User: A tryptophan sits among phenylalanines on the strands of this target, a type II toxin-antitoxin RelE/ParE family toxin from Sphingobacteriaceae. What suits a minibinder there?

Target: MSLPVFWTPEAEDTFGSIIDFIRNNWGEKHAVNFIKRSEKVINTISTQPYMFKGSYSQNIRQGFVTKQRSLFYQINDNYIVILFFWDNRQEPII

Starting binder: NLEELEELFKGLTAAEAANELLFVLAEVFAQNPGKPDAIQKIINGVTDEEAKKDAKEIKKVAESGDRKELIKKIKKFIRKYQ

Modelled complex:
Amino acid sequence: MSLPVFWTPEAEDTFGSIIDFIRNNWGEKHAVNFIKRSEKVINTISTQPYMFKGSYSQNIRQGFVTKQRSLFYQINDNYIVILFFWDNRQEPII
Amino acid sequence: NLEELEELFKGLTAAEAANELLFVLAEVFAQNPGKPDAIQKIINGVTDEEAKKDAKEIKKVAESGDRKELIKKIKKFIRKYQ
């Protein structure tokens, strides 16, 4: 059973920024691969929201898309919110 | 409980402190308060003195309620130490 997943404006903006960076530096196929990996991670989160570890917060967790790129999400009672994507090598637009 | 959280943060490197501050940043984007208590636990646990000083400045900004400056300071910390 999967929970509904919602995105903040920051998640949409940071997702797009990372995709643009990848496309500009590595080409369309790498950008598409990042999108597909992100969708797979989000699908995993929707069915197993506690699979990824959090830190001090019980309801916010970090899911890794690649070694250098991750997303943060909030677990609510009946839904998931994707908060933002993070790229360790660059400052996100948020 | 508080004691278990404090043990979790004990002996953090500057890079590990940056990771914990990324979760504080996530709380801010989740529309939660900036969590000065969580930042204090990071301060107490980080061993690098420069990182500890920088984290103390972040806590002061969190206490001021200036959300924009808090985000800016956290991002700067993360880029410096991560």

Advisor: Each round compares a variant with the working design, the best so far. Structures and outcomes alike are computed, so each verdict comes from a modelled interface rather than an experiment.

User: What do F23V, L25F and A30G do in helix 2?

Advisor: They are predicted to diminish binding. Binder Phe23 originally reaches from the target's Gly54–Tyr56 loop to Phe72, while Leu25 meets target Phe84 and Ala30 meets target Leu83. Valine may leave that broad Phe23 site underfilled, but the variant cannot be placed reliably.

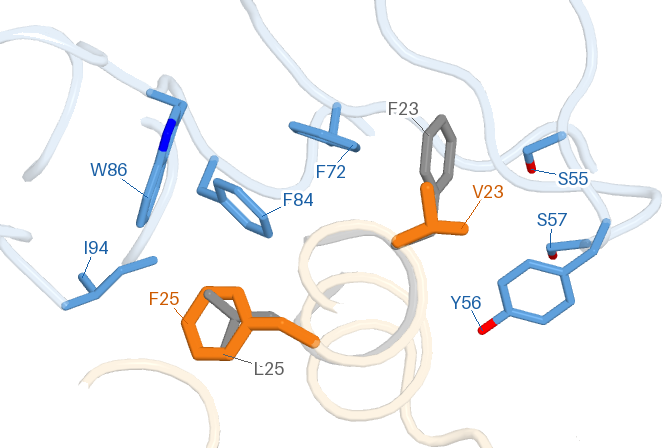
F23V and L25F, old side chains gray and new ones orange, with target residues including Tyr56, Phe72 and Phe84 in blue. Throughout, dashed lines are the polar contacts of just the one model drawn; only those that persist from model to model count as bonds in the text.

User: And A26L?

Advisor: The modelled interaction gets much weaker. Binder Ala26 nestles against target Ile60, Phe72 and Phe84. Leucine probably needs more room than they leave, though the resulting arrangement is uncertain.

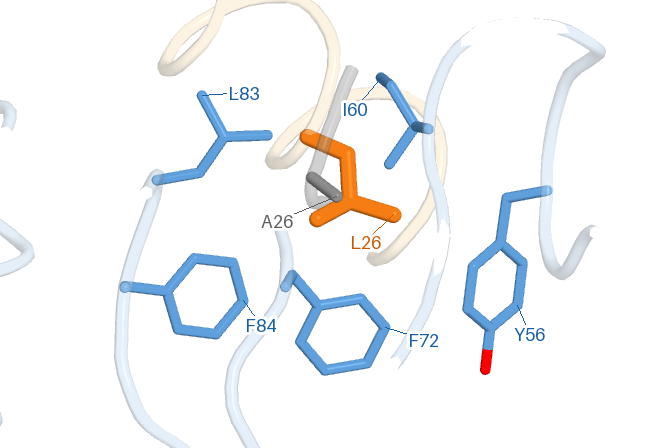
A26L with target Ile60, Phe72 and Phe84.

User: What about L5F, in helix 1?

Advisor: The prediction is essentially unchanged. Binder positions 5 and 35 both lose touch with target Tyr56, suggesting those contacts are dispensable. The binder keeps Leu5.

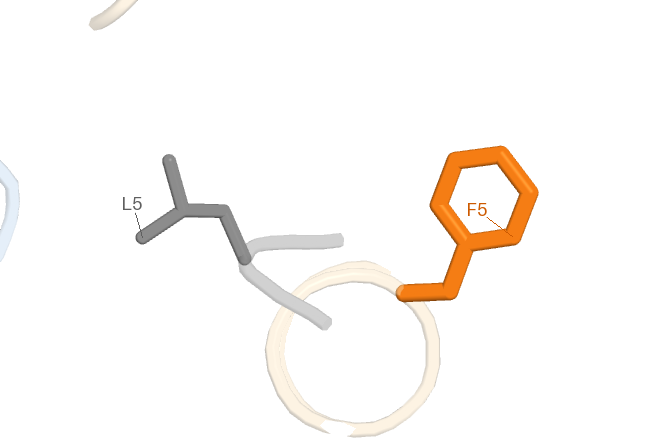
L5F, with the old binder laid onto the new pose.

User: How do F23Q, E27F and R79H fare?

Advisor: They come out behind in the prediction. They replace the binder's Phe23 ring, its Glu27 hydrogen bond to target Ser57, and its Arg79 contact with target Glu91. No dependable pose emerges, and the blame cannot be divided.

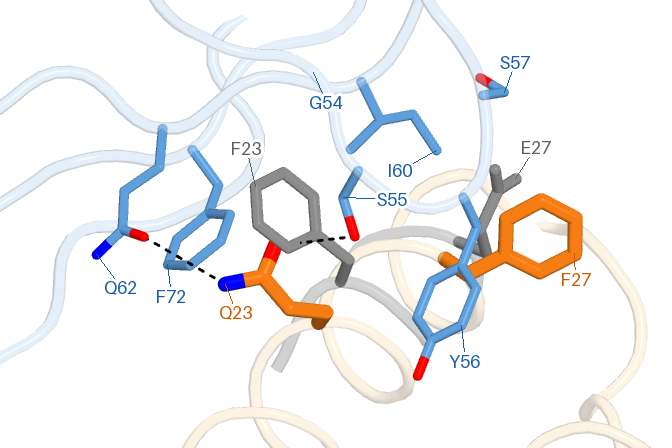
F23Q and E27F with target Tyr56, Ser57 and Phe72.

User: And F23L, A26Q and A30R?

Advisor: That variant is far less likely to bind, by the model. Its placement is unclear, but long polar side chains plausibly fit poorly where the binder's alanines faced hydrophobic strand residues, and the Phe23 ring is gone too.

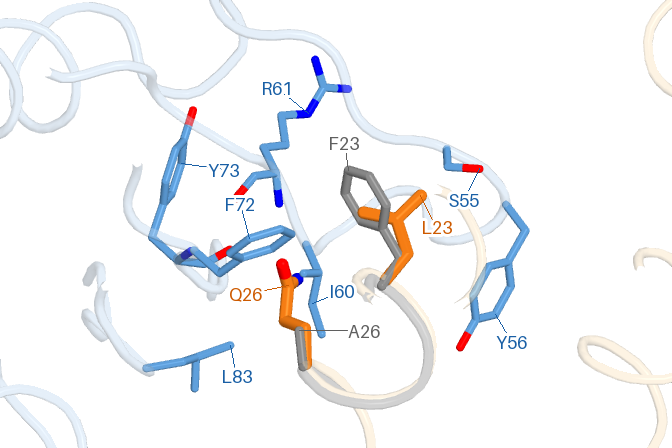
F23L and A26Q laid onto the earlier pose, with target Ile60, Phe72 and Leu83.

User: What does E27L do?

Advisor: It is predicted to boost binding, and joins the working design. Binder Glu27 touched target Tyr56 and Ile60 and hydrogen-bonded to Ser57; leucine keeps only Ile60. A nonpolar neighbor may suit that isoleucine well enough to outweigh the lost bond.

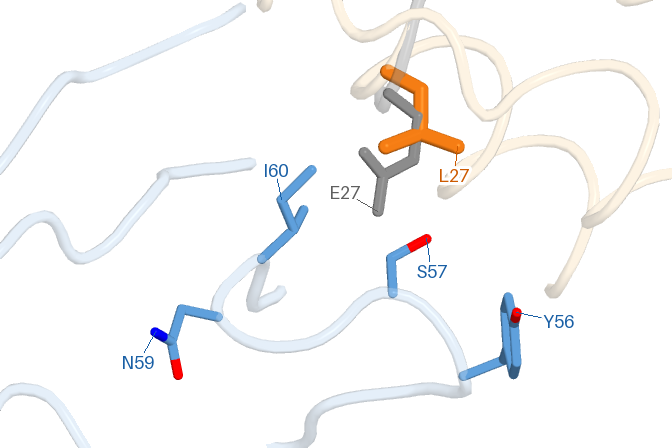
E27L with target Tyr56, Ser57 and Ile60.

User: And K75Y, in helix 5?

Advisor: The modelled interaction gets weaker, so lysine stays. Binder Lys75 has no persistent partner in this working design, whereas tyrosine lies against target Trp86 and Pro92. The added contacts do not explain the decline.

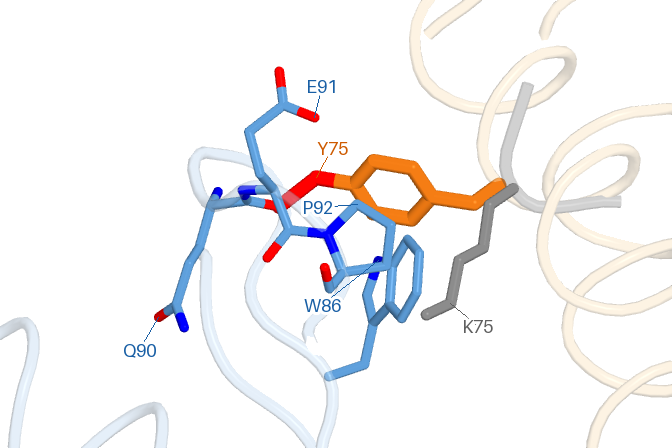
K75Y with target Trp86 and Pro92.

User: What about L25I?

Advisor: It comes out ahead in the prediction and is kept. Isoleucine retains target Phe84 and adds Ile94, which binder Phe29 and Lys75 now also touch. Branching nearer the backbone may fit this hydrophobic patch better.

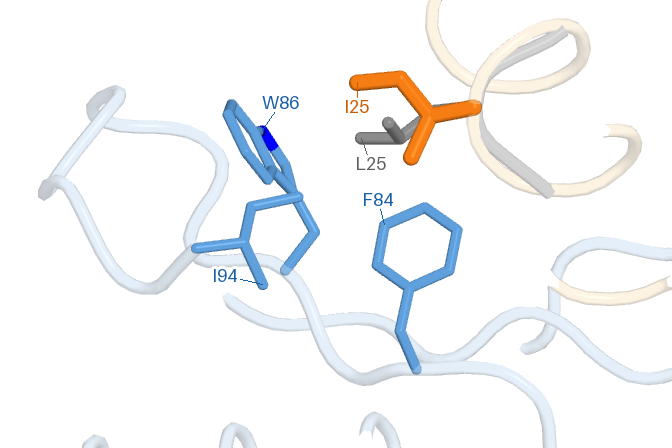
L25I with target Phe84, Trp86 and Ile94.

User: What happens with K41L, K75Y and I78V?

Advisor: The variant is more likely to bind, by the model, and all three carry forward. Binder Leu41 keeps lysine's contact with target Tyr56, and position 78 shifts from target Trp86 to Asn88. Binder Lys75 by now touches target Trp86, Pro92 and Ile94; tyrosine trades Ile94 for Gln90 and Glu91, moving a hydrogen bond from the Ile94 backbone to that of Glu91. Since K75Y alone fell behind earlier, its value may depend on its neighbors, or the other substitutions may supply the gain.

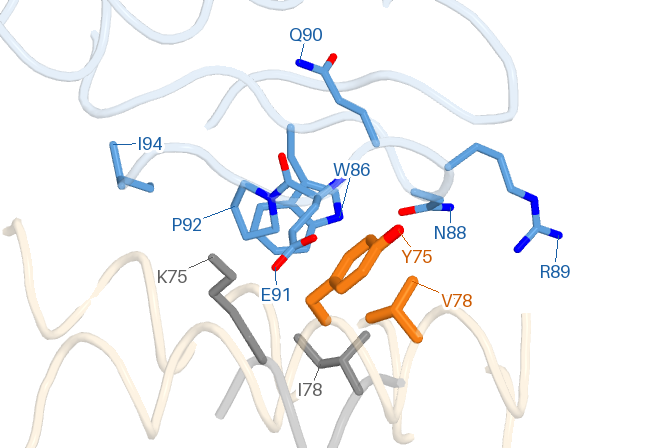
K75Y and I78V with target Trp86, Asn88 and Glu91.

User: And L8A, in helix 1?

Advisor: Predicted binding holds level, and the substitution is not adopted. Neither side chain steadily reaches the target.

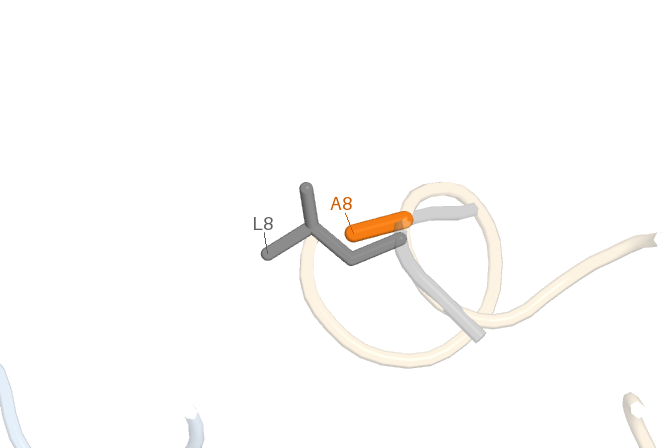
L8A on the binder.

User: What about E69A, in helix 5?

Advisor: The model finds little difference, so the working design stands. Neither glutamate nor alanine has a lasting target contact.

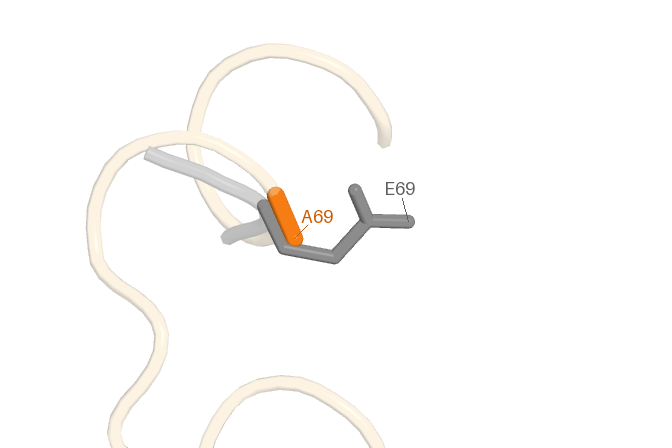
E69A on the binder.

User: How do I25A, L27A and Y75R fare?

Advisor: They are predicted to diminish binding sharply. Binder Ala25 loses target Trp86 and only grazes Phe84, while binder Ala27 just brushes target Tyr56 and Ile60. Arginine keeps target Trp86 but swaps the Gln90–Pro92 stretch for Ile94. Thinner hydrophobic coverage is a plausible cause, though no substitution is isolated.

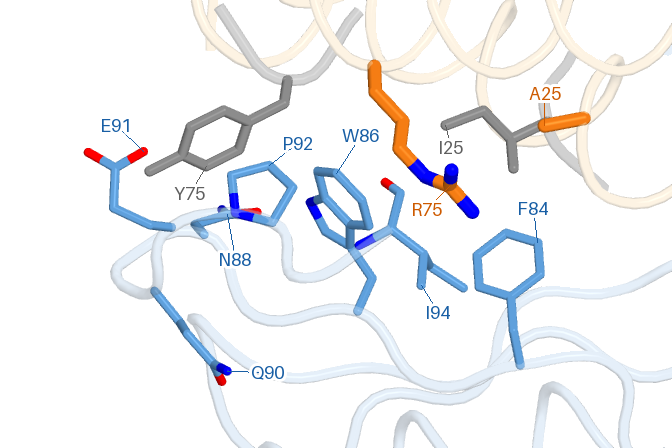
Y75R and I25A with target Phe84, Trp86 and Ile94.

User: And K73E, in helix 5?

Advisor: It falls far behind in the prediction. Neither residue steadily touches the target, so direct contacts give no explanation. Elsewhere, binder Ile25 loses target Trp86 and binder Ala26 loses target Phe84, so the charge reversal may shift helix 2 indirectly.

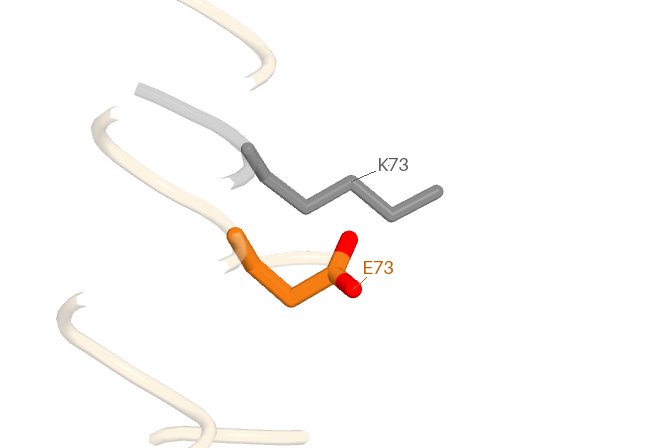
K73E on the binder.

User: What about L8A, P36V and E69A together?

Advisor: The modelled interaction gets stronger, making this the working design. Binder Pro36, in helix 3, only skimmed target Tyr56, and none of the new residues holds a target contact. However, binder Leu5 and Asp37 gain target Tyr56, and binder Ala30 gains target Leu83. The alanine substitutions were each neutral, which points toward P36V, perhaps through freeing the helix of proline, but a joint effect remains possible.

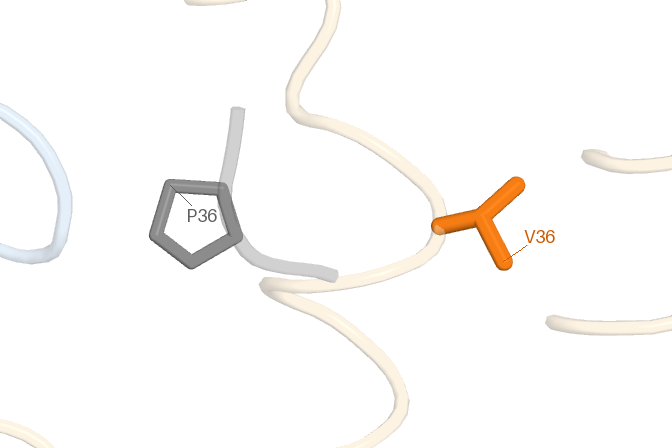
P36V, with the old binder laid onto the new pose.

User: What does L22W do?

Advisor: It makes binding much less likely, by the model. Tryptophan meets target Phe72 and Trp86 as leucine did, but binder Ile25, Ala26 and Phe29 lose target Trp86, Phe84 and Ile94 respectively. The large ring may wedge helix 2 away, and a new salt bridge from binder Arg67 to target Glu10 does not compensate.

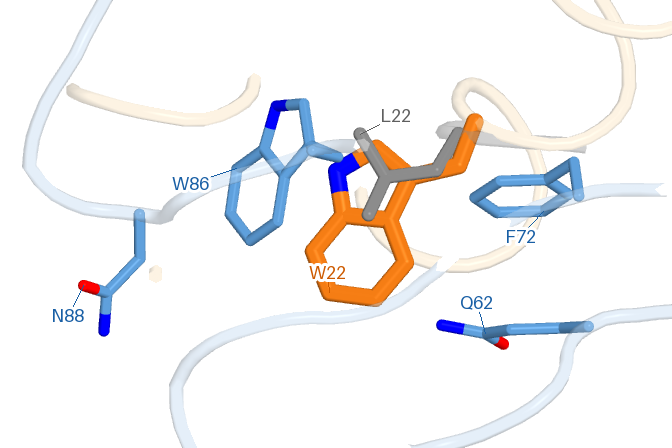
L22W with target Phe72 and Trp86.

User: And I25W, F29I and A38W?

Advisor: They come out far behind in the prediction. Binder Trp25 retains target Phe84 and Trp86, binder Ile29 exchanges target Ile94 for Thr8 and Leu83, and binder Trp38 reaches target Ser57 as well as Tyr56. Binder Leu27 and Asp37 lose that tyrosine, suggesting the added bulk displaces neighbors, though the substitutions cannot be judged separately.

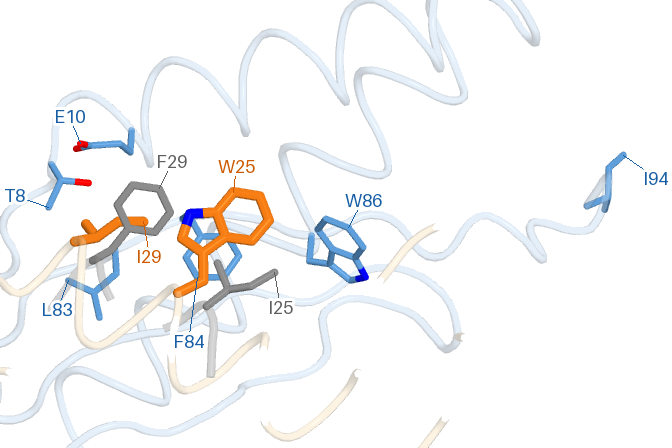
F29I and I25W with target Glu10, Phe84 and Trp86.

User: Which design ranks highest overall?

Advisor: The one carrying L8A, L25I, E27L, P36V, K41L, E69A, K75Y and I78V. By the model, it is far more likely to bind than the start.

Its sequence: NLEELEEAFKGLTAAEAANELLFVIALVFAQNPGKVDAIQLIINGVTDEEAKKDAKEIKKVAESGDRKALIKKIYKFVRKYQ

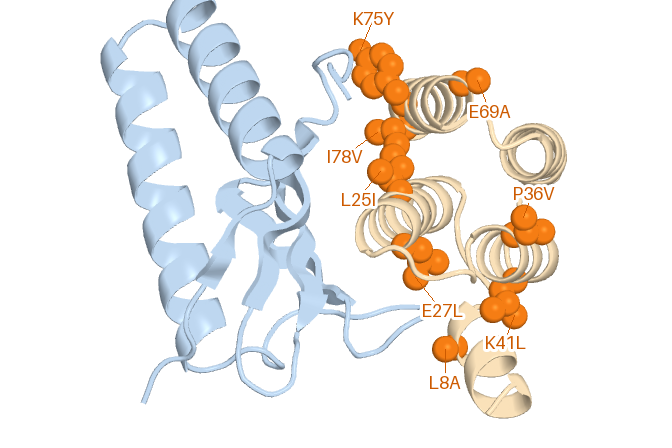
The final complex, target pale blue and binder pale orange, with side chains that differ from the start as orange spheres.

User: So what does this target want from a binder?

Advisor: The predictions favor a closely fitted hydrophobic helix across target Ile60, Phe72, Phe84 and Trp86. On the binder, that means aromatic rings at 23 and 29, medium aliphatic side chains at 22, 25 and 27, and small alanines at 26 and 30. Single substitutions support the choices at 22, 25, 26 and 27; the rest are inferred from contacts and combined changes.

On the flanks of the favored design, binder Leu27, Ala38 and Leu41 gather around target Tyr56, while binder Ile71 and Tyr75 cover target Trp86 and Pro92, although Tyr75 came out ahead only alongside other substitutions.

The predictions disfavor extra bulk at binder positions 22 and 26, combinations that remove Phe23 or trim 25 and 27 to alanine, and charge reversal at 73, even though it lies outside the interface. They tend to reward filling the available space while keeping neighboring contacts intact.